# Side-chain swaps in a minibinder against a MerR regulator

The target is a DNA-binding transcriptional MerR regulator from Nocardiopsaceae.

Target sequence: MKSSDGELTIGELAADFGLATHVLRHWESVGVLHPARRVGDRRRYNDEHRFRVALILQAKAAGLSLEQIREVVEAPDGTARRDRLTAFLAELDERIERLRSARELVAHAVGCPHEDFLACARMREILHDCRIPGNGTADAHVCVREPFGGDRVVPDR

Starting binder: PNYDFKKLSPYELAKAYYEILNAGGDDDGPDEDEREHDALVAESFAAMNANPDAKRILDEYFAQ

Predicted starting complex, target first:
């Protein structure tokens, strides 16, 4: 039942975004979403919570974890919030750099003048610098599992 | 549902939390069952959140 003040139940809020209600319960458990109030035991939400749900969905699409989202939205002031967003920008820059390295590797494979890039001496040299020397026990520098390059720098060669 | 969350494996804990979340209704009419459900959600979350393996399993196998 919709409240006369434009407030929503958990079911109404979830429906507005095509979400199941258990998603909003989980978000509340994590601390990224809090109802405006409880009338009896009924959760009530308003337009600020519609904004919050949209924000959470956009941040998730950008690759933030729910915990990262909580740190931003629950920051005690604008300075703390800016610091947490700055840390996430640094994380995004690292991901972009790993994707650039992966793209360059694939571009070399596509542009290789040989019929088979697996036989290409140039490609073998590039991958040698990114080798994972085993199950990680003596790793000094490795590419992460994804072509994203991880936190290791692929040599510019 | 008589849970001893401390004795559950990380997978069992993540699964229990997920199933408890799914048992909730639309919360459009409070009653004794909803109050008990909210308490169970809070207890199961606290146990799951204290276990890094259970958190990872929740995200991988029971994504929201």
């Amino acid at each position: 039942m919709k409240s006369s003040d434009g407030e929503l139940t958990i079911g109404e809020l979830a429906a507005d975004f095509g979400l199941a209600t258990h998603v909003l319960r989980h978000w509340e458990s994590v601390g990224v979403l809090h109802p405006a109030r409880r009338v009896g035991d009924r959760r009530r939400y308003n337009d600020e919570h519609r904004f919050r749900v949209a924000l959470i969905l956009q941040a998730k699409a950008a690759g933030l974890s729910l915990e990262q989202i909580r740190e931003v939205v629950e920051a005690p002031d604008g300075t703390a919030r800016r610091d947490r967003l700055t840390a996430f920008l640094a994380e995004l820059d690292e991901r972009i750099e790993r994707l650039r390295s992966a793209r360059e590797l694939v571009a070399h494979a596509v542009g290789c003048p040989h019929e088979d890039f697996l036989a290409c001496a140039r490609m073998r040299e590039i991958l040698h610098d990114c080798r994972i020397p085993g199950n990680g026990t003596a790793d000094a520098h490795v590419c992460v599992r994804e072509p994203f390059g991880g936190d290791r720098v692929v040599p510019d060669r | 549902p008589n849970y001893d969350f401390k004795k559950l494996s990380p997978y069992e804990l993540a699964k229990a939390y997920y199933e408890i979340l799914n048992a909730g209704g639309d919360d459009d009419g409070p009653d004794e069952d909803e109050r008990e459900h909210d308490a169970l959600v809070a207890e199961s979350f606290a146990a799951m959140n204290a276990n890094p393996d259970a958190k990872r399993i929740l995200d991988e196998y029971f994504a929201q």

Every structure and outcome here comes from computational prediction, with nothing measured at the bench.

## 1. Tyr17→Asn/Asp27→Glu

In the binder's first helix, Tyr17 lies against target His26 and hydrogen-bonds to it and Ser29, while loop residue Asp27 rests on target Arg42. Compared with the start, this variant is computed to be strongly unfavorable. No reliable bound arrangement emerges. Asparagine probably lacks the tyrosine's reach and flat surface, though either swap could be responsible.

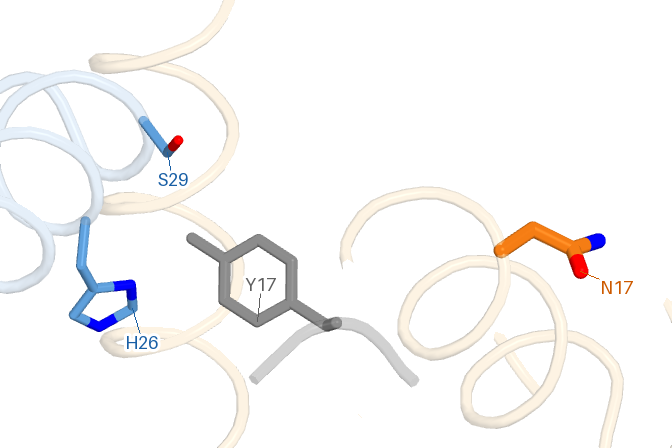
Tyr17→Asn laid onto the earlier pose, with the old side chain gray, the new one orange, and target His26 and Ser29 blue. Dashes in these pictures mark polar contacts in a single prediction; a bond that most other predictions lack is treated as absent in the text.

## 2. Pro30→Asp

Pro30, in the binder's loop, only grazes target Arg42. The predicted effect is positive, making this the best design so far. Asp30 finds no stable partner, and binder Asp26 and Asp27 lose contact with target Gly11 and Arg42, respectively. The contacts do not explain the gain.

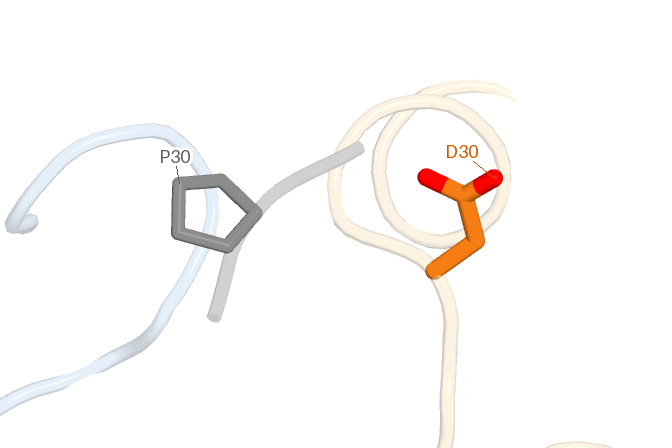
Pro30→Asp, with the old binder laid onto the new pose and no target residue close enough to draw.

## 3. Asp31→His/Asp38→Trp

Both aspartates form salt bridges from the binder's second helix, Asp31 to target Arg42 and Asp38 to target Arg38 and Arg43. Replacing them has a large negative predicted effect. The binder cannot be placed with confidence, plausibly because bulky rings replace the acids that complemented these arginines.

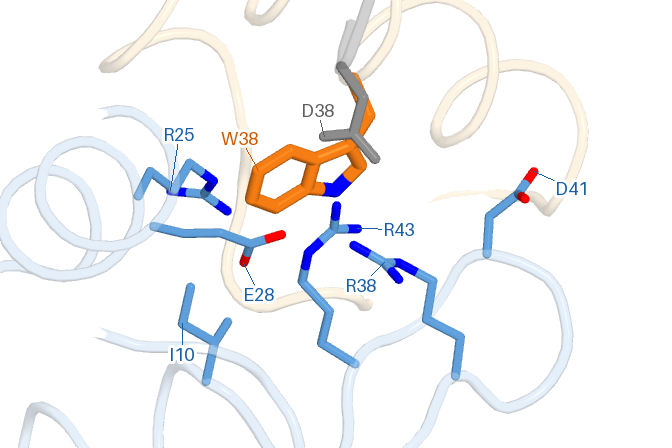
Asp38→Trp among target Ile10, Arg25, Glu28, Arg38, Asp41 and Arg43.

## 4. Phe45→His/Lys55→Arg

Phe45, in the binder's second helix, covers target Ser29 and Val30; Lys55, in the third, pairs with target Glu67. The variant is computed to be unfavorable. Arg55 keeps the salt bridge, but His45 retains only Ser29. Lost hydrophobic contact with Val30 is the likelier cause, although the swaps are not separated.

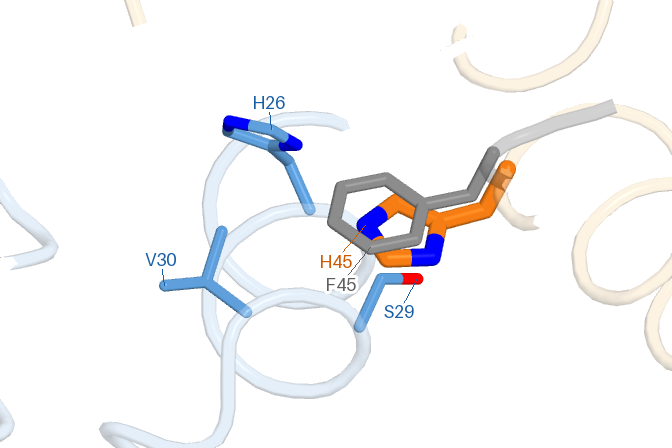
Phe45→His beside target His26, Ser29 and Val30.

## 5. Asp31→Lys

This swap reverses the charge of binder Asp31, a salt-bridge partner of target Arg42. Its predicted effect is negative. Lys31 merely brushes target Asp41, while binder Asp27 picks up target Thr9. The bridge is gone, and a positive charge near Arg42 is probably unwelcome in itself.

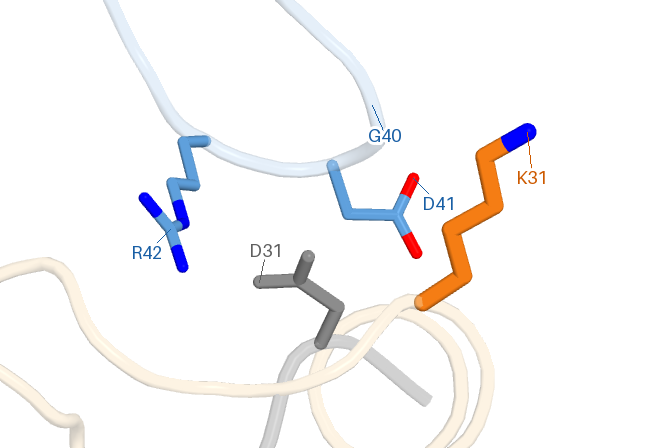
Asp31→Lys near target Gly40, Asp41 and Arg42.

## 6. Tyr18→Thr/Arg35→Asn

Binder Tyr18 leans on target His22 from the first helix, and Arg35 lightly touches target Asp41 from the second. Together the swaps are computed to be highly unfavorable. With no dependable pose to inspect, I can only suspect that the lost aromatic packing matters.

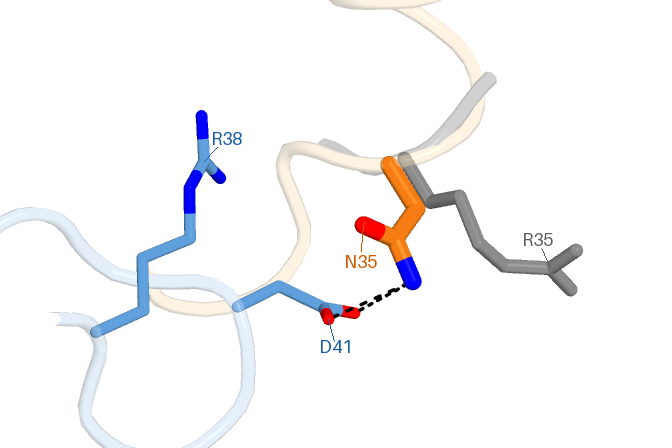
Arg35→Asn with target Arg38 and Asp41.

## 7. Asn22→Ala/Asp28→Glu

Asn22, in the binder's first helix, sits against target His22, whereas loop residue Asp28 has no lasting contact. The pair is computed to be favorable, and both swaps carry forward. Ala22 hardly reaches His22 and Glu28 stays unengaged, but binder Asp27 now meets target Arg42 and forms a salt bridge with Arg44. The benefit may come indirectly, from a resettled loop.

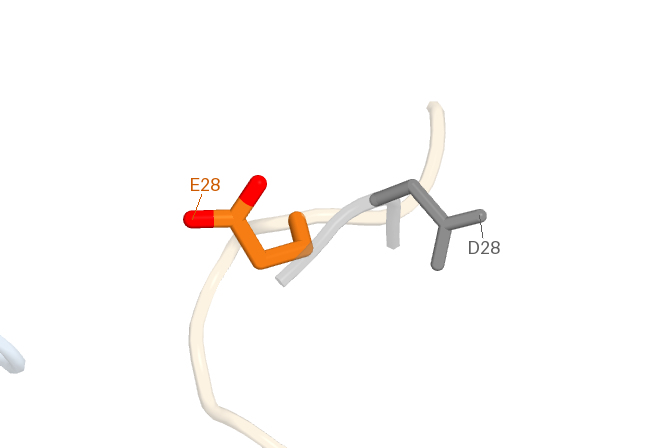
Asp28→Glu, with no target residue near enough to show.

## 8. Glu34→Phe/Asp38→Gln

On the binder's second helix, Glu34 skims target Asp41 and Arg43, and Asp38 now bridges to target Arg25, Arg38 and Arg43. The predicted effect is strongly negative. Phe34 lies against target Asp41 and Arg42, while Gln38 manages only a hydrogen bond to Arg43. Binder Asp27 also loses its arginine contacts. A neutral amide seems a poor substitute for a carboxylate here, though Phe34 may share the blame.

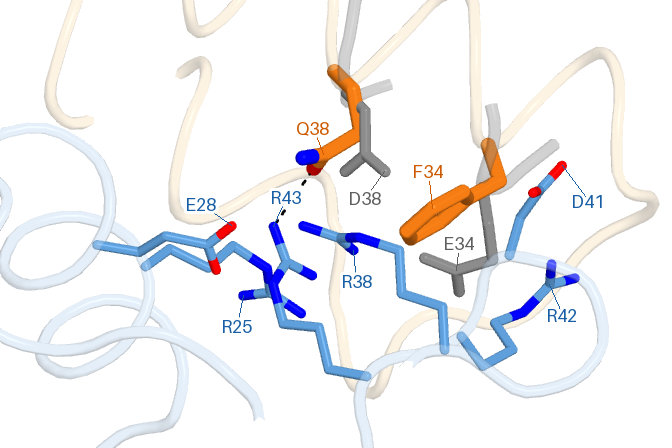
Glu34→Phe/Asp38→Gln facing target Arg25, Glu28, Arg38, Asp41, Arg42 and Arg43.

## 9. Asp38→Ala/Phe45→Tyr

Binder Asp38 engages the target's arginine cluster, and Phe45 covers target Ser29 and Val30. This combination is computed to be unfavorable. Tyr45 preserves the ring's contacts, but Ala38 holds nothing steadily, and binder Asp27 loses its bridge to target Arg44. The missing charge pairs are the likely cost.

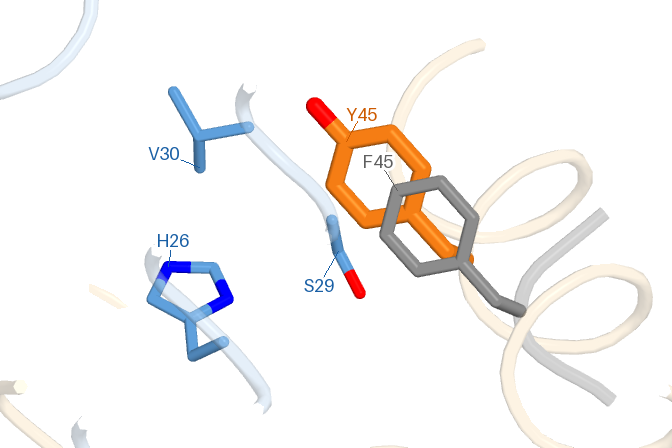
Phe45→Tyr next to target His26, Ser29 and Val30.

## 10. Ala22→Leu/Glu28→Asp

Binder Ala22 just reaches target His22, and Glu28 has no regular partner. The predicted effect is essentially neutral, so neither swap is kept. Leu22 settles against His22 and Asp28 remains free; binder Asp26 gains a hydrogen bond to target Thr21, and Asp27 touches target Thr9. These added contacts bring no evident net benefit.

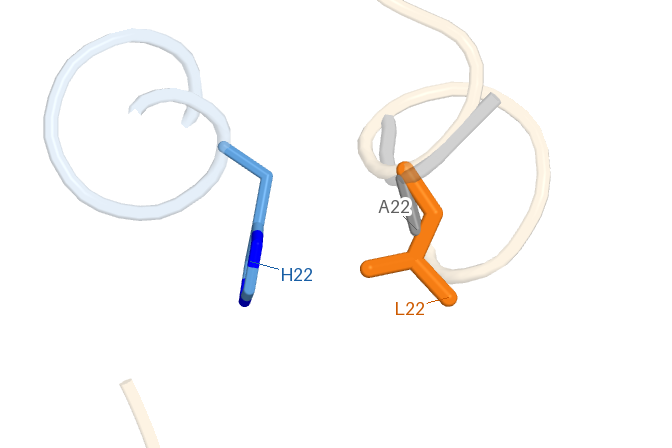
Ala22→Leu beside target His22.

## 11. Asp38→Tyr

Here binder Asp38, the partner of target Arg25, Arg38 and Arg43, changes alone. The swap is computed to be very unfavorable. No trustworthy complex results, and this time position 38 is clearly responsible. The site appears to suit a compact acid far better than a large neutral ring.

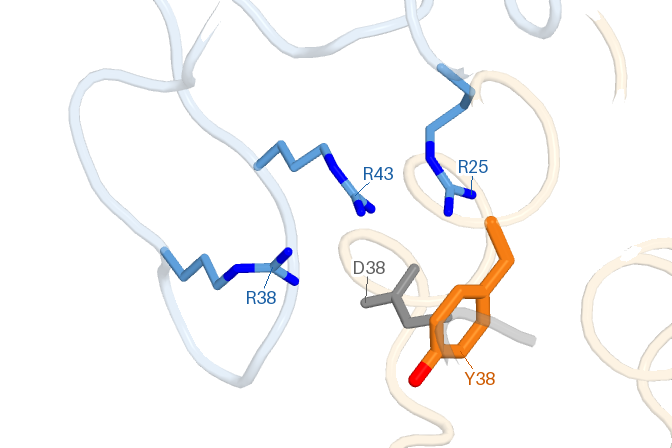
Asp38→Tyr laid onto the earlier pose, with target Arg25, Arg38 and Arg43.

## 12. Gly29→Tyr/Phe45→Asn

The backbone of binder loop residue Gly29 hydrogen-bonds to target Arg42, while Phe45 rests on target Ser29 and Val30. A large negative effect is predicted. Tyr29 scarcely meets Arg42, Asn45 hydrogen-bonds to the Ser29 backbone, and binder Asp27 trades target Arg42 and Arg44 for Thr9 and Gly11. Losing glycine's flexibility and losing the nonpolar ring could both contribute.

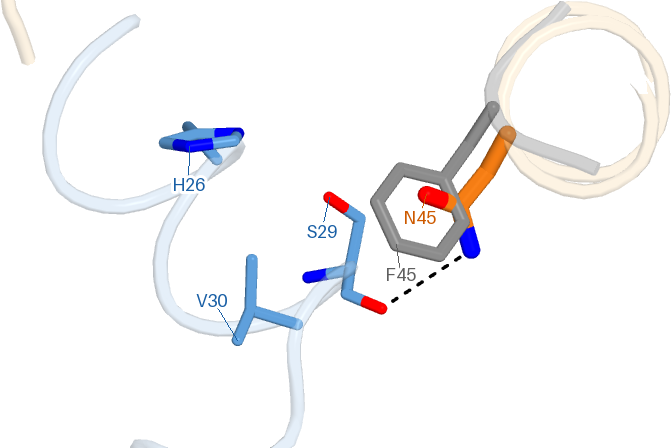
Phe45→Asn with target His26, Ser29 and Val30.

## 13. Phe45→Pro/Glu60→Ala

Binder Phe45 again starts against target Ser29 and Val30; Glu60, in the third helix, has no persistent target contact. The variant is computed to be sharply unfavorable. Its placement is uncertain, but proline is the natural suspect, since it removes the ring and tends to disrupt helices.

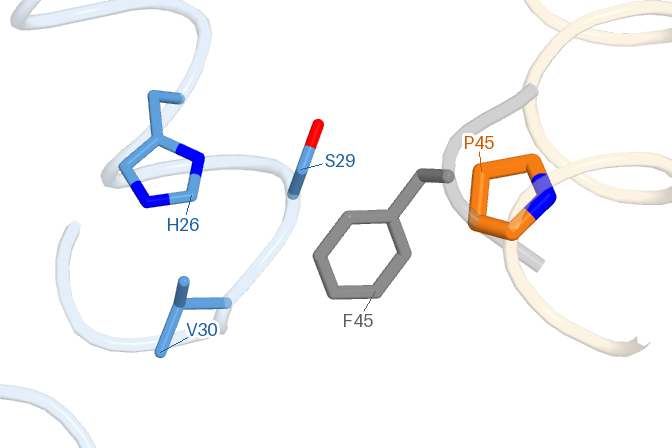
Phe45→Pro laid onto the earlier pose, near target His26, Ser29 and Val30.

## 14. Asp27→Gly/Asp33→Glu

Binder Asp27 touches target Ile10 and Arg42, hydrogen-bonds to Arg42 through its backbone, and pairs with Arg44. Asp33, in the second helix, has no steady partner. The predicted effect is positive, and this becomes the best design so far. Gly27 only brushes target Ile10, Arg25 and Arg42, and Glu33 stays free. However, binder Asp26 gains a backbone-to-backbone hydrogen bond with target Gly11, and Asp31 comes against target Asp41. Glycine may let the loop fit better, though Glu33 could also contribute.

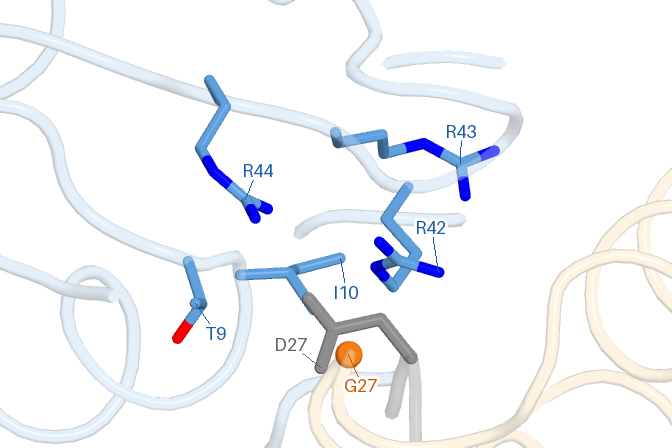
Asp27→Gly among target Thr9, Ile10, Arg42, Arg43 and Arg44.

## 15. Asp31→Tyr/Gln64→Leu

Binder Asp31 bridges to target Arg42, touches Gly40 and Asp41, and hydrogen-bonds to the Asp41 backbone, close to that residue's like charge. The binder's terminal Gln64 rests on target His26, its backbone hydrogen-bonded to Lys60. Little change is predicted, and the swaps are not retained. Tyr31 lies along target Arg42, and Leu64 against Val23 and His26. New packing and relief of repulsion may offset the lost polar contacts.

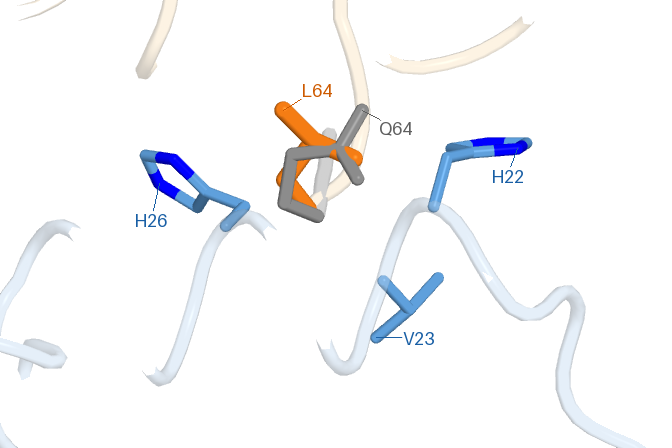
Gln64→Leu beside target His22, Val23 and His26.

## 16. Asp38→Gln/Gln64→His

Binder Asp38 pairs with target Arg25, Arg38 and Arg43, while Gln64 contacts target His26 and Lys60. The result is computed to be strongly unfavorable. His64 makes backbone hydrogen bonds to target Trp27 and Lys60, Gln38 simply rests on Arg43, and binder Glu34 loses a salt bridge to Arg25. As in variant 8, the missing charge at position 38 is the probable cause.

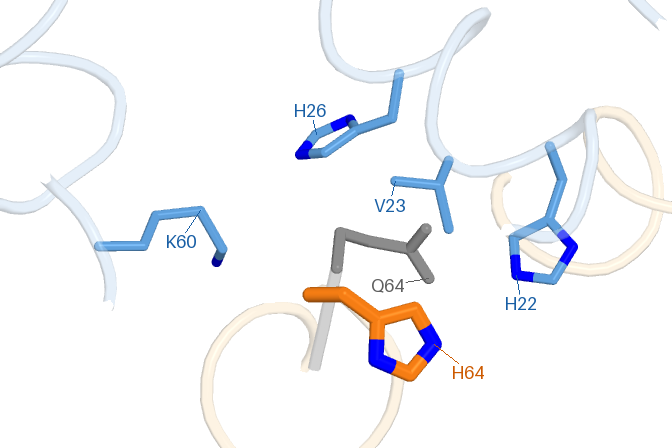
Gln64→His with target His22, Val23, His26 and Lys60.

## 17. Asp30→Pro/Leu58→Phe

Binder Asp30 has no stable target contact, and Leu58, in the third helix, only grazes target His26. The predicted effect is positive, and both swaps are kept. Phe58 now sits against His26, while the restored Pro30 stays unengaged. In the loop, binder Glu28 gains contact with target Thr9 and Arg42 and a salt bridge to Arg44, as backbone hydrogen bonds to target Arg25 and Gly11 disappear. The new ring, the shifted loop or both may explain the gain; given variant 2, proline is not generally preferable at position 30.

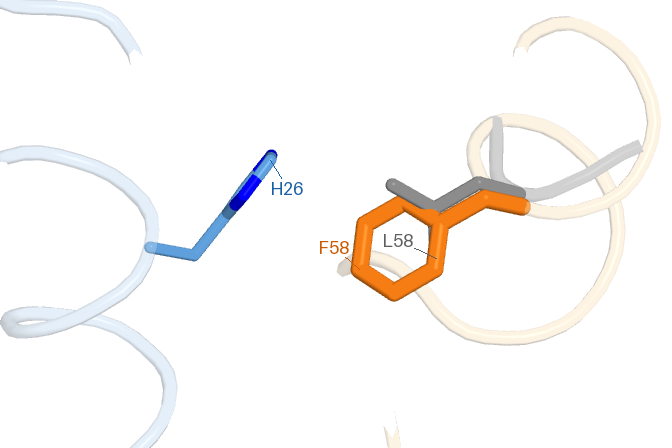
Leu58→Phe beside target His26.

## What this target wants from a binder

Variant 17 is the best overall: PNYDFKKLSPYELAKAYYEILAAGGDGEGPDEEEREHDALVAESFAAMNANPDAKRIFDEYFAQ

It differs from the start by Asn22→Ala/Asp27→Gly/Asp28→Glu/Asp33→Glu/Leu58→Phe and is computed to be far more favorable, with a confidently modelled interface.

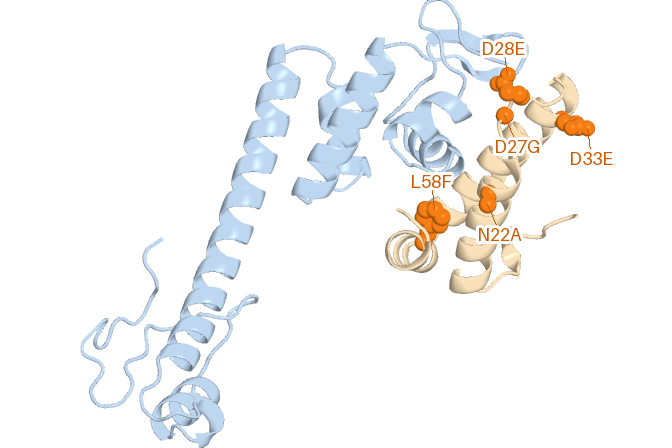
The final complex, with the target pale blue, the binder pale orange, and side chains that differ from the start as orange spheres.

The predictions favor acids facing the target's arginines, above all binder Asp38 against target Arg25, Arg38 and Arg43. Every variant replacing it fares worse, though only tyrosine is tested alone. Binder Glu28 and Asp31 extend this pairing to target Arg44 and Arg42, while binder Arg35 and Lys55 complement target Asp41 and Glu67.

Along the target helix from His22 to Val30, the predictions favor aromatic and nonpolar side chains: binder Tyr17, Tyr18, Leu21, Phe45 and Phe58. That evidence is less direct, since the rings change only in paired swaps and Leu21 is never varied.

Binder positions 22, 30 and 64 look more permissive, and the favored loop has glycine at 27 and 29. The predictions argue against a neutral residue at 38, lysine at 31, small polar replacements for the tyrosines at 17 and 18, and histidine, asparagine or proline at 45.